User: The target is an HPr family phosphocarrier protein from Gammaproteobacteria.

Target sequence: MTALSAQVCVRNRLGLHARAAIKLVELVQDYDAQVTLQTDTKSANADSVMAMLMLESAQGETITVSADGPQSALALDAVKALFDAGFDEDTVTSHATT

Starting antibody Fv, numbered sequentially along each chain: VH: EVQLVQSGAEVKKPGESLKISCKGSGYSFTFSHRGWVRQMPGKGLEWMGYILPFISYTRYSEKFKVQVTISADKSISTAYLQWSSLKASDTAMYYCARIILTRRSKRDDDVWGQGTLVTVSS VL: DIVMTQTPLSLSVTPGQPASISCRSSQSLAQSKGNLYLHWYLQKPGQSPQLLIYEASNRDSGVPDRFSGSGSGTDFTLKISRVEAEDVGVYYCMQVLNAPLTFGQGTKVEIK

Folding the sequences together gives this model.
Amino acid sequence: MTALSAQVCVRNRLGLHARAAIKLVELVQDYDAQVTLQTDTKSANADSVMAMLMLESAQGETITVSADGPQSALALDAVKALFDAGFDEDTVTSHATT
Amino acid sequence: EVQLVQSGAEVKKPGESLKISCKGSGYSFTFSHRGWVRQMPGKGLEWMGYILPFISYTRYSEKFKVQVTISADKSISTAYLQWSSLKASDTAMYYCARIILTRRSKRDDDVWGQGTLVTVSS
Amino acid sequence: DIVMTQTPLSLSVTPGQPASISCRSSQSLAQSKGNLYLHWYLQKPGQSPQLLIYEASNRDSGVPDRFSGSGSGTDFTLKISRVEAEDVGVYYCMQVLNAPLTFGQGTKVEIK
């Protein structure tokens, strides 16, 4: 029972939308840990697609991820990796450089 | 049902490179991790590390971190274990496996490949 | 790393007799909800390991009820109530609480 946290960045162009949220829900089910996403103003459990959609997190936004439970280290590593990979989606910013 | 089929036995000389494969089939392959387990002749099982093929994220046991490379090609549902320069001490049976971490989801089946025997000798 | 220690390392059993294998972890594998992150595997001669018991006490699908697991915290036991010829092989405990995942040394079970 160890609570761990880390900050991640939303790198994919469409942000934390329904398909990205589903990928996170699928990922966390492999671990015995409660994963929570926290923005400046909102929080959501990573086992709820709807709750995560309500975060309204867009590309470039920083999220604090915490994992609490027996497999929290395994869970946090996997969740960080999913964010770092941009949910395996397009990460080109729509208003970035030319 | 998830199945893991590994590439065939290899006989190599020290200094040669090698890449062995583990092809999976079944539902949700890309989200399930693939572990590699070594069994030296007459010895027990050693977990080497795993990969999440979807995002090519790897976690290594510290013992194996610089000795092998774990990779995947999700388009063909295949994980790999690779050596750049084999040593005689790499002679072993290598299993790929999806080792369950918790049995709270019915989607988490424990599955092992048939093993790939790697023999490294002069 | 969590070290897993099995005893005995070798066991010779008369058919029909019980067998018992112990596994001790260097750290507690128990959790707040009572889950125990310890699995038992059997590797029959010439075969891949197969899961027998997950989370210390739960038989995997298709595993005969002569196999049972128990334990708490750091001390775990696998019991075979009546050993049969098909039970020959090497038994491993494995912790799945933290990376690196680790196995015990194995217990070879043979028929007398």

Expert: All structures and binding outcomes here are computer predictions, not measurements.

User: What does VH T102N do in CDR-H3?

Expert: It is predicted to be neutral, so the parent sequence stays. The threonine rests against target Y31, whereas asparagine lies against target D32 and Q71 and hydrogen-bonds to Q71 and the D30 backbone. The new polar contacts may only offset the lost packing.

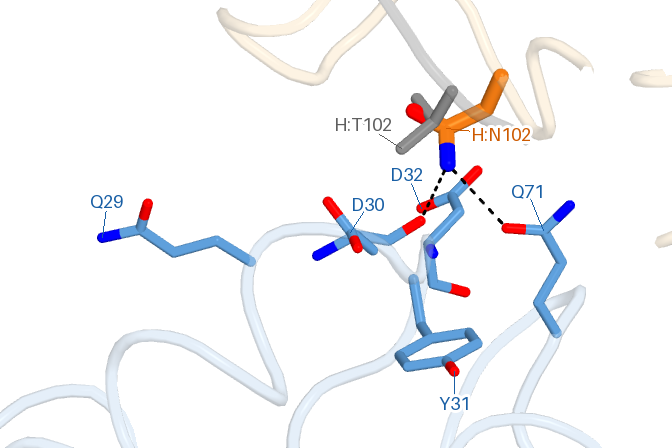
VH T102N is shown with the old side chain gray, the new one orange, and target Q29, D30, Y31, D32 and Q71 blue. The close-ups each come from a single predicted structure, whose polar contacts are dashed; the text goes by what most predictions agree on, which may be fewer bonds.

User: What about VH L52I with VH L101V?

Expert: The predicted effect is negative, and neither is kept. In the parent sequence, VH L52 in CDR-H2 touches target A78 on a helix, while VH L101 in CDR-H3 meets target Y31 and makes a backbone hydrogen bond to Q71. The mutant has no reliable pose. Side chains that branch nearer the backbone may fit poorly, but neither mutation can be singled out.

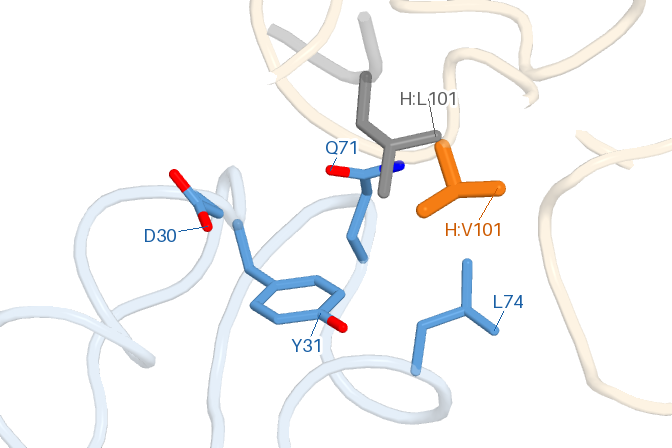
VH L101V is shown with target D30, Y31, Q71 and L74.

User: And VH F54L together with VL Y37W?

Expert: This pair is expected to hurt and is dropped. VH F54 in CDR-H2 nestles among target K23, L82, F87 and D88. VL Y37 in CDR-L1 hydrogen-bonds to target D32 and lies against P70 and Q71. The mutant's placement is uncertain, but leucine could underfill the first site, or tryptophan could crowd the second.

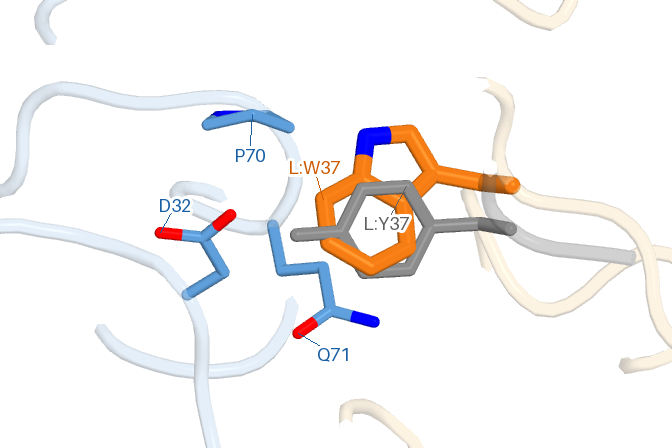
VL Y37W appears beside target D32, P70 and Q71.

User: How does VL Q31Y fare in CDR-L1?

Expert: It is predicted to be tolerated, with no clear gain, and is not adopted. Glutamine hydrogen-bonds to the target M1 backbone and touches P70. Tyrosine bonds to target T2 instead and covers T2, G69 and P70, apparently an even trade.

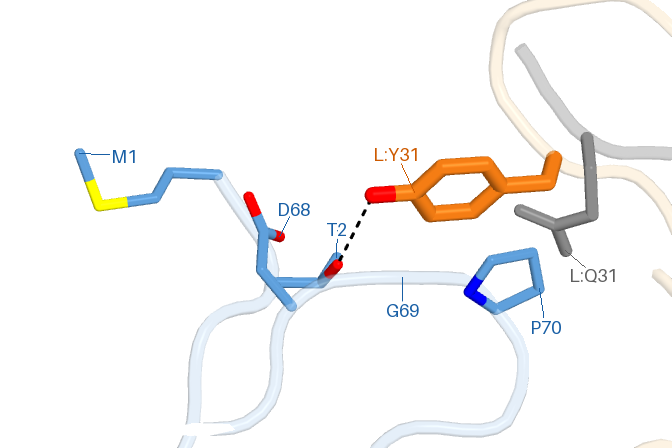
VL Q31Y is drawn with target M1, T2, D68, G69 and P70.

User: What happens with VH F54W and VH L101K?

Expert: This mutant is expected to be a weaker binder, so the parent sequence stands. Its contacts cannot be assigned with confidence. Tryptophan may be too large for the phenylalanine's place beside target L82, or lysine may bring an unwelcome charge to where leucine meets target Y31.

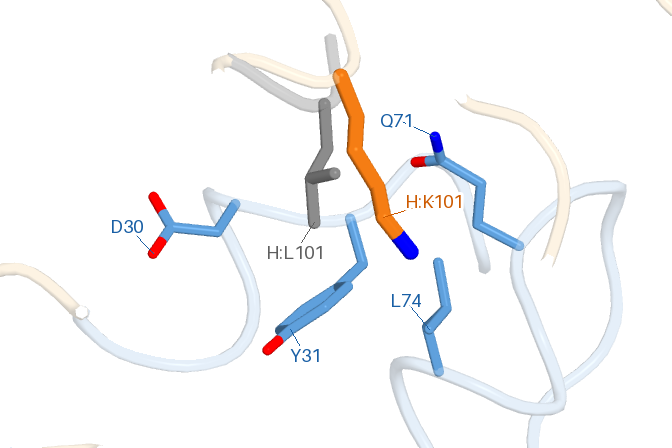
VH L101K is overlaid on the parent's pose, with target D30, Y31, Q71 and L74.

User: What about VH D108G in CDR-H3?

Expert: The predicted effect is neutral, and the aspartate stays. It sits near target D30, another negative charge, while glycine makes no lasting contact. Perhaps the repulsion is mild, or added loop flexibility cancels the relief.

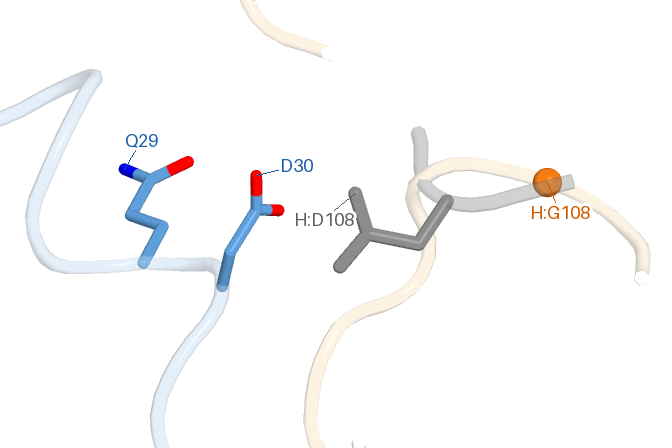
VH D108G is shown near target Q29 and D30.

User: And VH S28N with VH R104K?

Expert: The pair is predicted to be beneficial, and this mutant becomes the parent sequence. VH position 28 in CDR-H1 has no stable target contact before or after. VH R104 in CDR-H3 has none either, but lysine there lies against target D32 and forms a salt bridge with it. VH S105 also gains a hydrogen bond to the target Q29 backbone.

The lysine's contribution is not isolated, however. VH R104 also bridges to target D32 in the neutral VH T102N and VL Q31Y mutants, so that charge pair may not be the whole explanation.

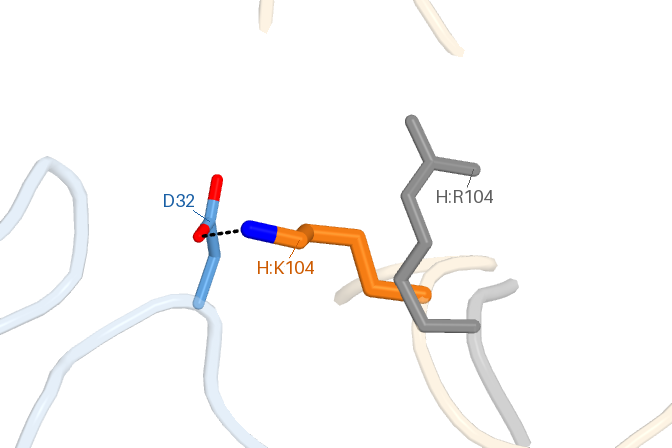
VH R104K appears with target D32.

User: What do VH L101H and VL A99F do together?

Expert: They are predicted to be highly damaging and are discarded. VH L101 now contacts target Y31 and L74, and VL A99 in CDR-L3 just grazes the same L74. No dependable pose emerges for the mutant. Rigid rings at these positions could overcrowd that patch.

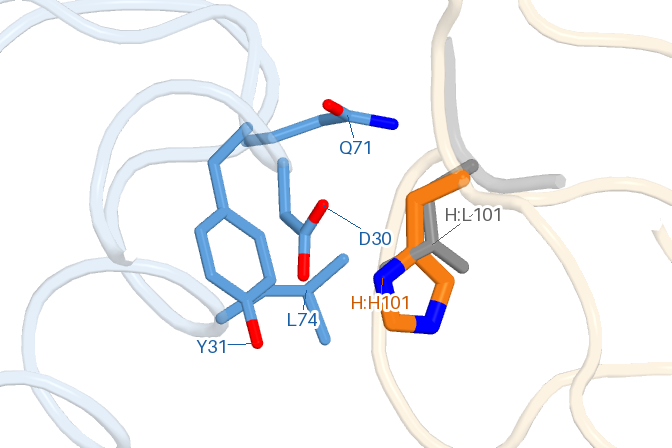
VH L101H is drawn with target D30, Y31, Q71 and L74.

User: How about VH F31I plus VH F54H?

Expert: The predicted effect is negative, so both phenylalanines remain. In the current parent, VH F31 in CDR-H1 leans on target K23 and E26, and VH F54 on target L27 and L82, all in helices. The new contacts are unresolved. Isoleucine lacks the flat ring and histidine is more polar, and either might cover this surface less well.

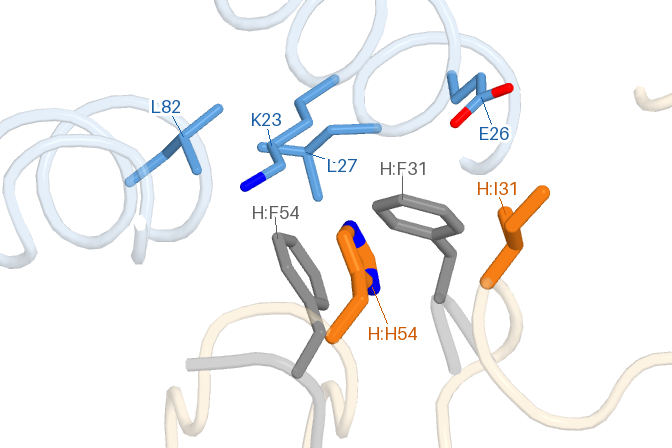
VH F31I and F54H are shown with target K23, E26, L27 and L82.

User: What does VL N35K do in CDR-L1?

Expert: It is predicted to be deleterious and is not kept. Asparagine hydrogen-bonds to target D32. Lysine could in principle pair with that acid, but the mutant cannot be placed reliably. The position may need a short side chain more than a positive charge.

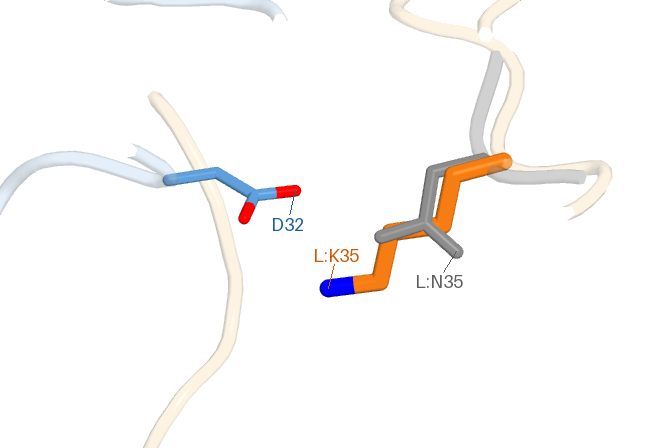
VL N35K is shown beside target D32.

User: And VH R107K with VL L97K?

Expert: This mutant is expected to be a much weaker binder and is set aside. VL L97 in CDR-L3 rests on target P70, a nonpolar contact that lysine may serve poorly. VH R107 in CDR-H3 bridges to target E26 in the starting design but has no persistent contact in this parent. Without a trustworthy pose or separate effects, the cause stays open.

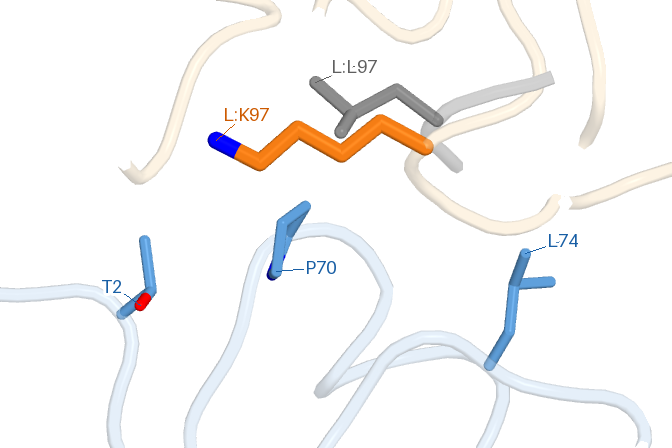
VL L97K appears with target T2, P70 and L74.

User: What about VH R107H alone?

Expert: It is expected to hurt greatly, so arginine stays. The contacts do not explain this, since the arginine has no steady partner here and the mutant's pose is uncertain. Its reach and charge may matter near this acidic surface, or it may support the loop's shape.

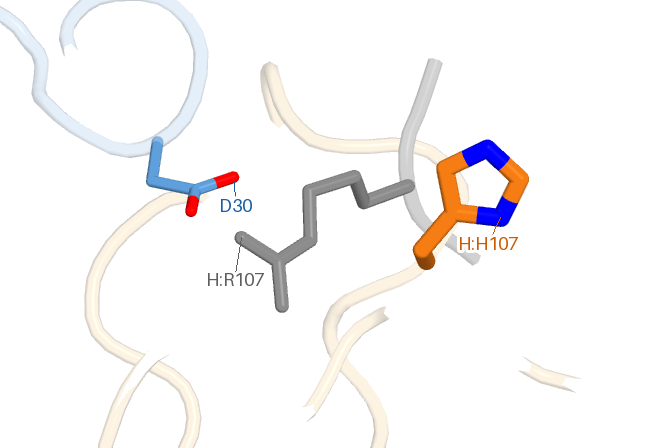
VH R107H is drawn with target D30.

User: How does VL Y37K fare?

Expert: The predicted effect is positive, and the mutation joins the parent sequence. Lysine keeps the tyrosine's packing against target D32, P70 and Q71, while replacing the hydrogen bond to D32 with a salt bridge. Its long carbon chain and charged tip plausibly suit both roles. Elsewhere, VH R98 gains a salt bridge to target D30 and VH R107 regains its bridge to target E26, while VH S105 loses its bond to target Q29. These shifts may also contribute.

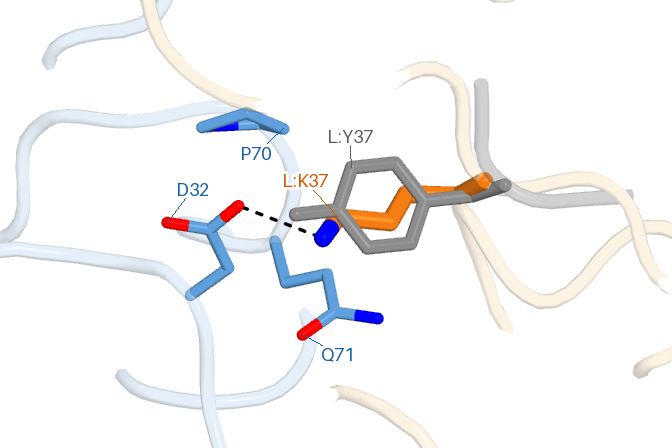
VL Y37K is shown with target D32, P70 and Q71.

User: What happens with VH D108N?

Expert: It is predicted to be neutral, leaving the parent sequence unchanged. Asparagine removes the negative charge near target D30 but only brushes Q29 and D30. Together with the glycine mutant, this suggests that the repulsion costs little.

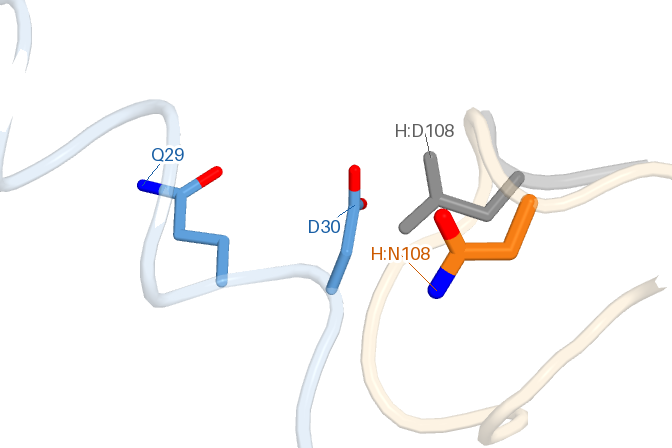
VH D108N appears near target Q29 and D30.

User: And VL Q31Y on the current parent sequence?

Expert: Here it is predicted to be advantageous, and it is kept. In this parent, glutamine only touches target T2 and P70. Tyrosine spreads over target M1, D68, G69 and P70, hydrogen-bonding to D68 on a strand and to the G69 backbone. The same mutation is neutral in the starting design, so the intervening mutations may position CDR-L1 to use the ring and its hydroxyl better.

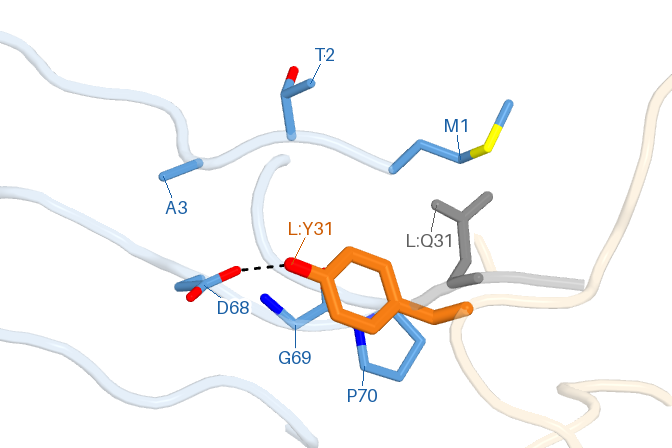
VL Q31Y is drawn with target M1, T2, A3, D68, G69 and P70.

User: Which design is best overall?

Expert: It is the one carrying VH S28N, VH R104K, VL Q31Y and VL Y37K. It is expected to be a much stronger binder than the starting design, though confidence in its modelled interface is moderate.

Final design: VH: EVQLVQSGAEVKKPGESLKISCKGSGYNFTFSHRGWVRQMPGKGLEWMGYILPFISYTRYSEKFKVQVTISADKSISTAYLQWSSLKASDTAMYYCARIILTRKSKRDDDVWGQGTLVTVSS VL: DIVMTQTPLSLSVTPGQPASISCRSSQSLAYSKGNLKLHWYLQKPGQSPQLLIYEASNRDSGVPDRFSGSGSGTDFTLKISRVEAEDVGVYYCMQVLNAPLTFGQGTKVEIK

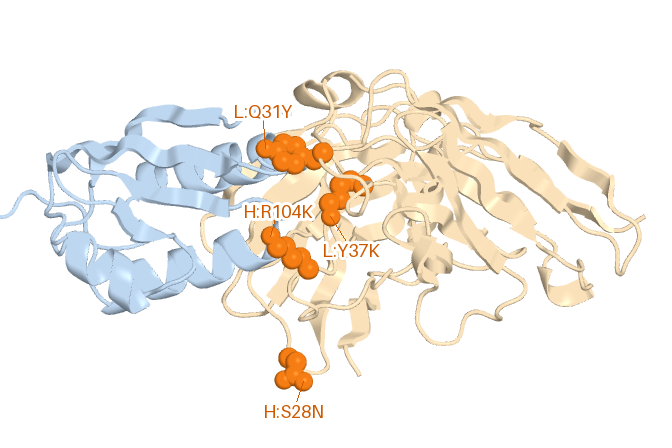
The final complex is shown with the target pale blue, the binder pale orange, and side chains that differ from the start as orange spheres.

User: What does this target want from a binder?

Expert: The predictions favor well-placed positive side chains facing target E26, D30 and D32. VL K37 bridges to target D32, VH K104 packs against that same residue, and VH R107 bridges to target E26 and D30. With those lysines present, tyrosine is favored at VL 31, against target D68 to P70.

They also favor keeping nonpolar packing: VH F31 and F54 on the target's helices, VH L52 on target L27, VH L101 on target Y31, and VL L97 on target P70. The evidence for these comes from paired mutations, so their individual importance is uncertain. VH I55 and Y57 pack near target A81, and VH R59 and K74 bridge to target D77 and D88 respectively, but no mutant tests them.

The predictions argue against histidine at VH 107 and, less directly, against reshaping the nonpolar contacts. Charge matching alone is a poor guide: removing the acid at VH 108 makes little difference, and lysine near target D32 is expected to help at VL 37 but hurt at VL 35, where the short, hydrogen-bonding asparagine is preferred.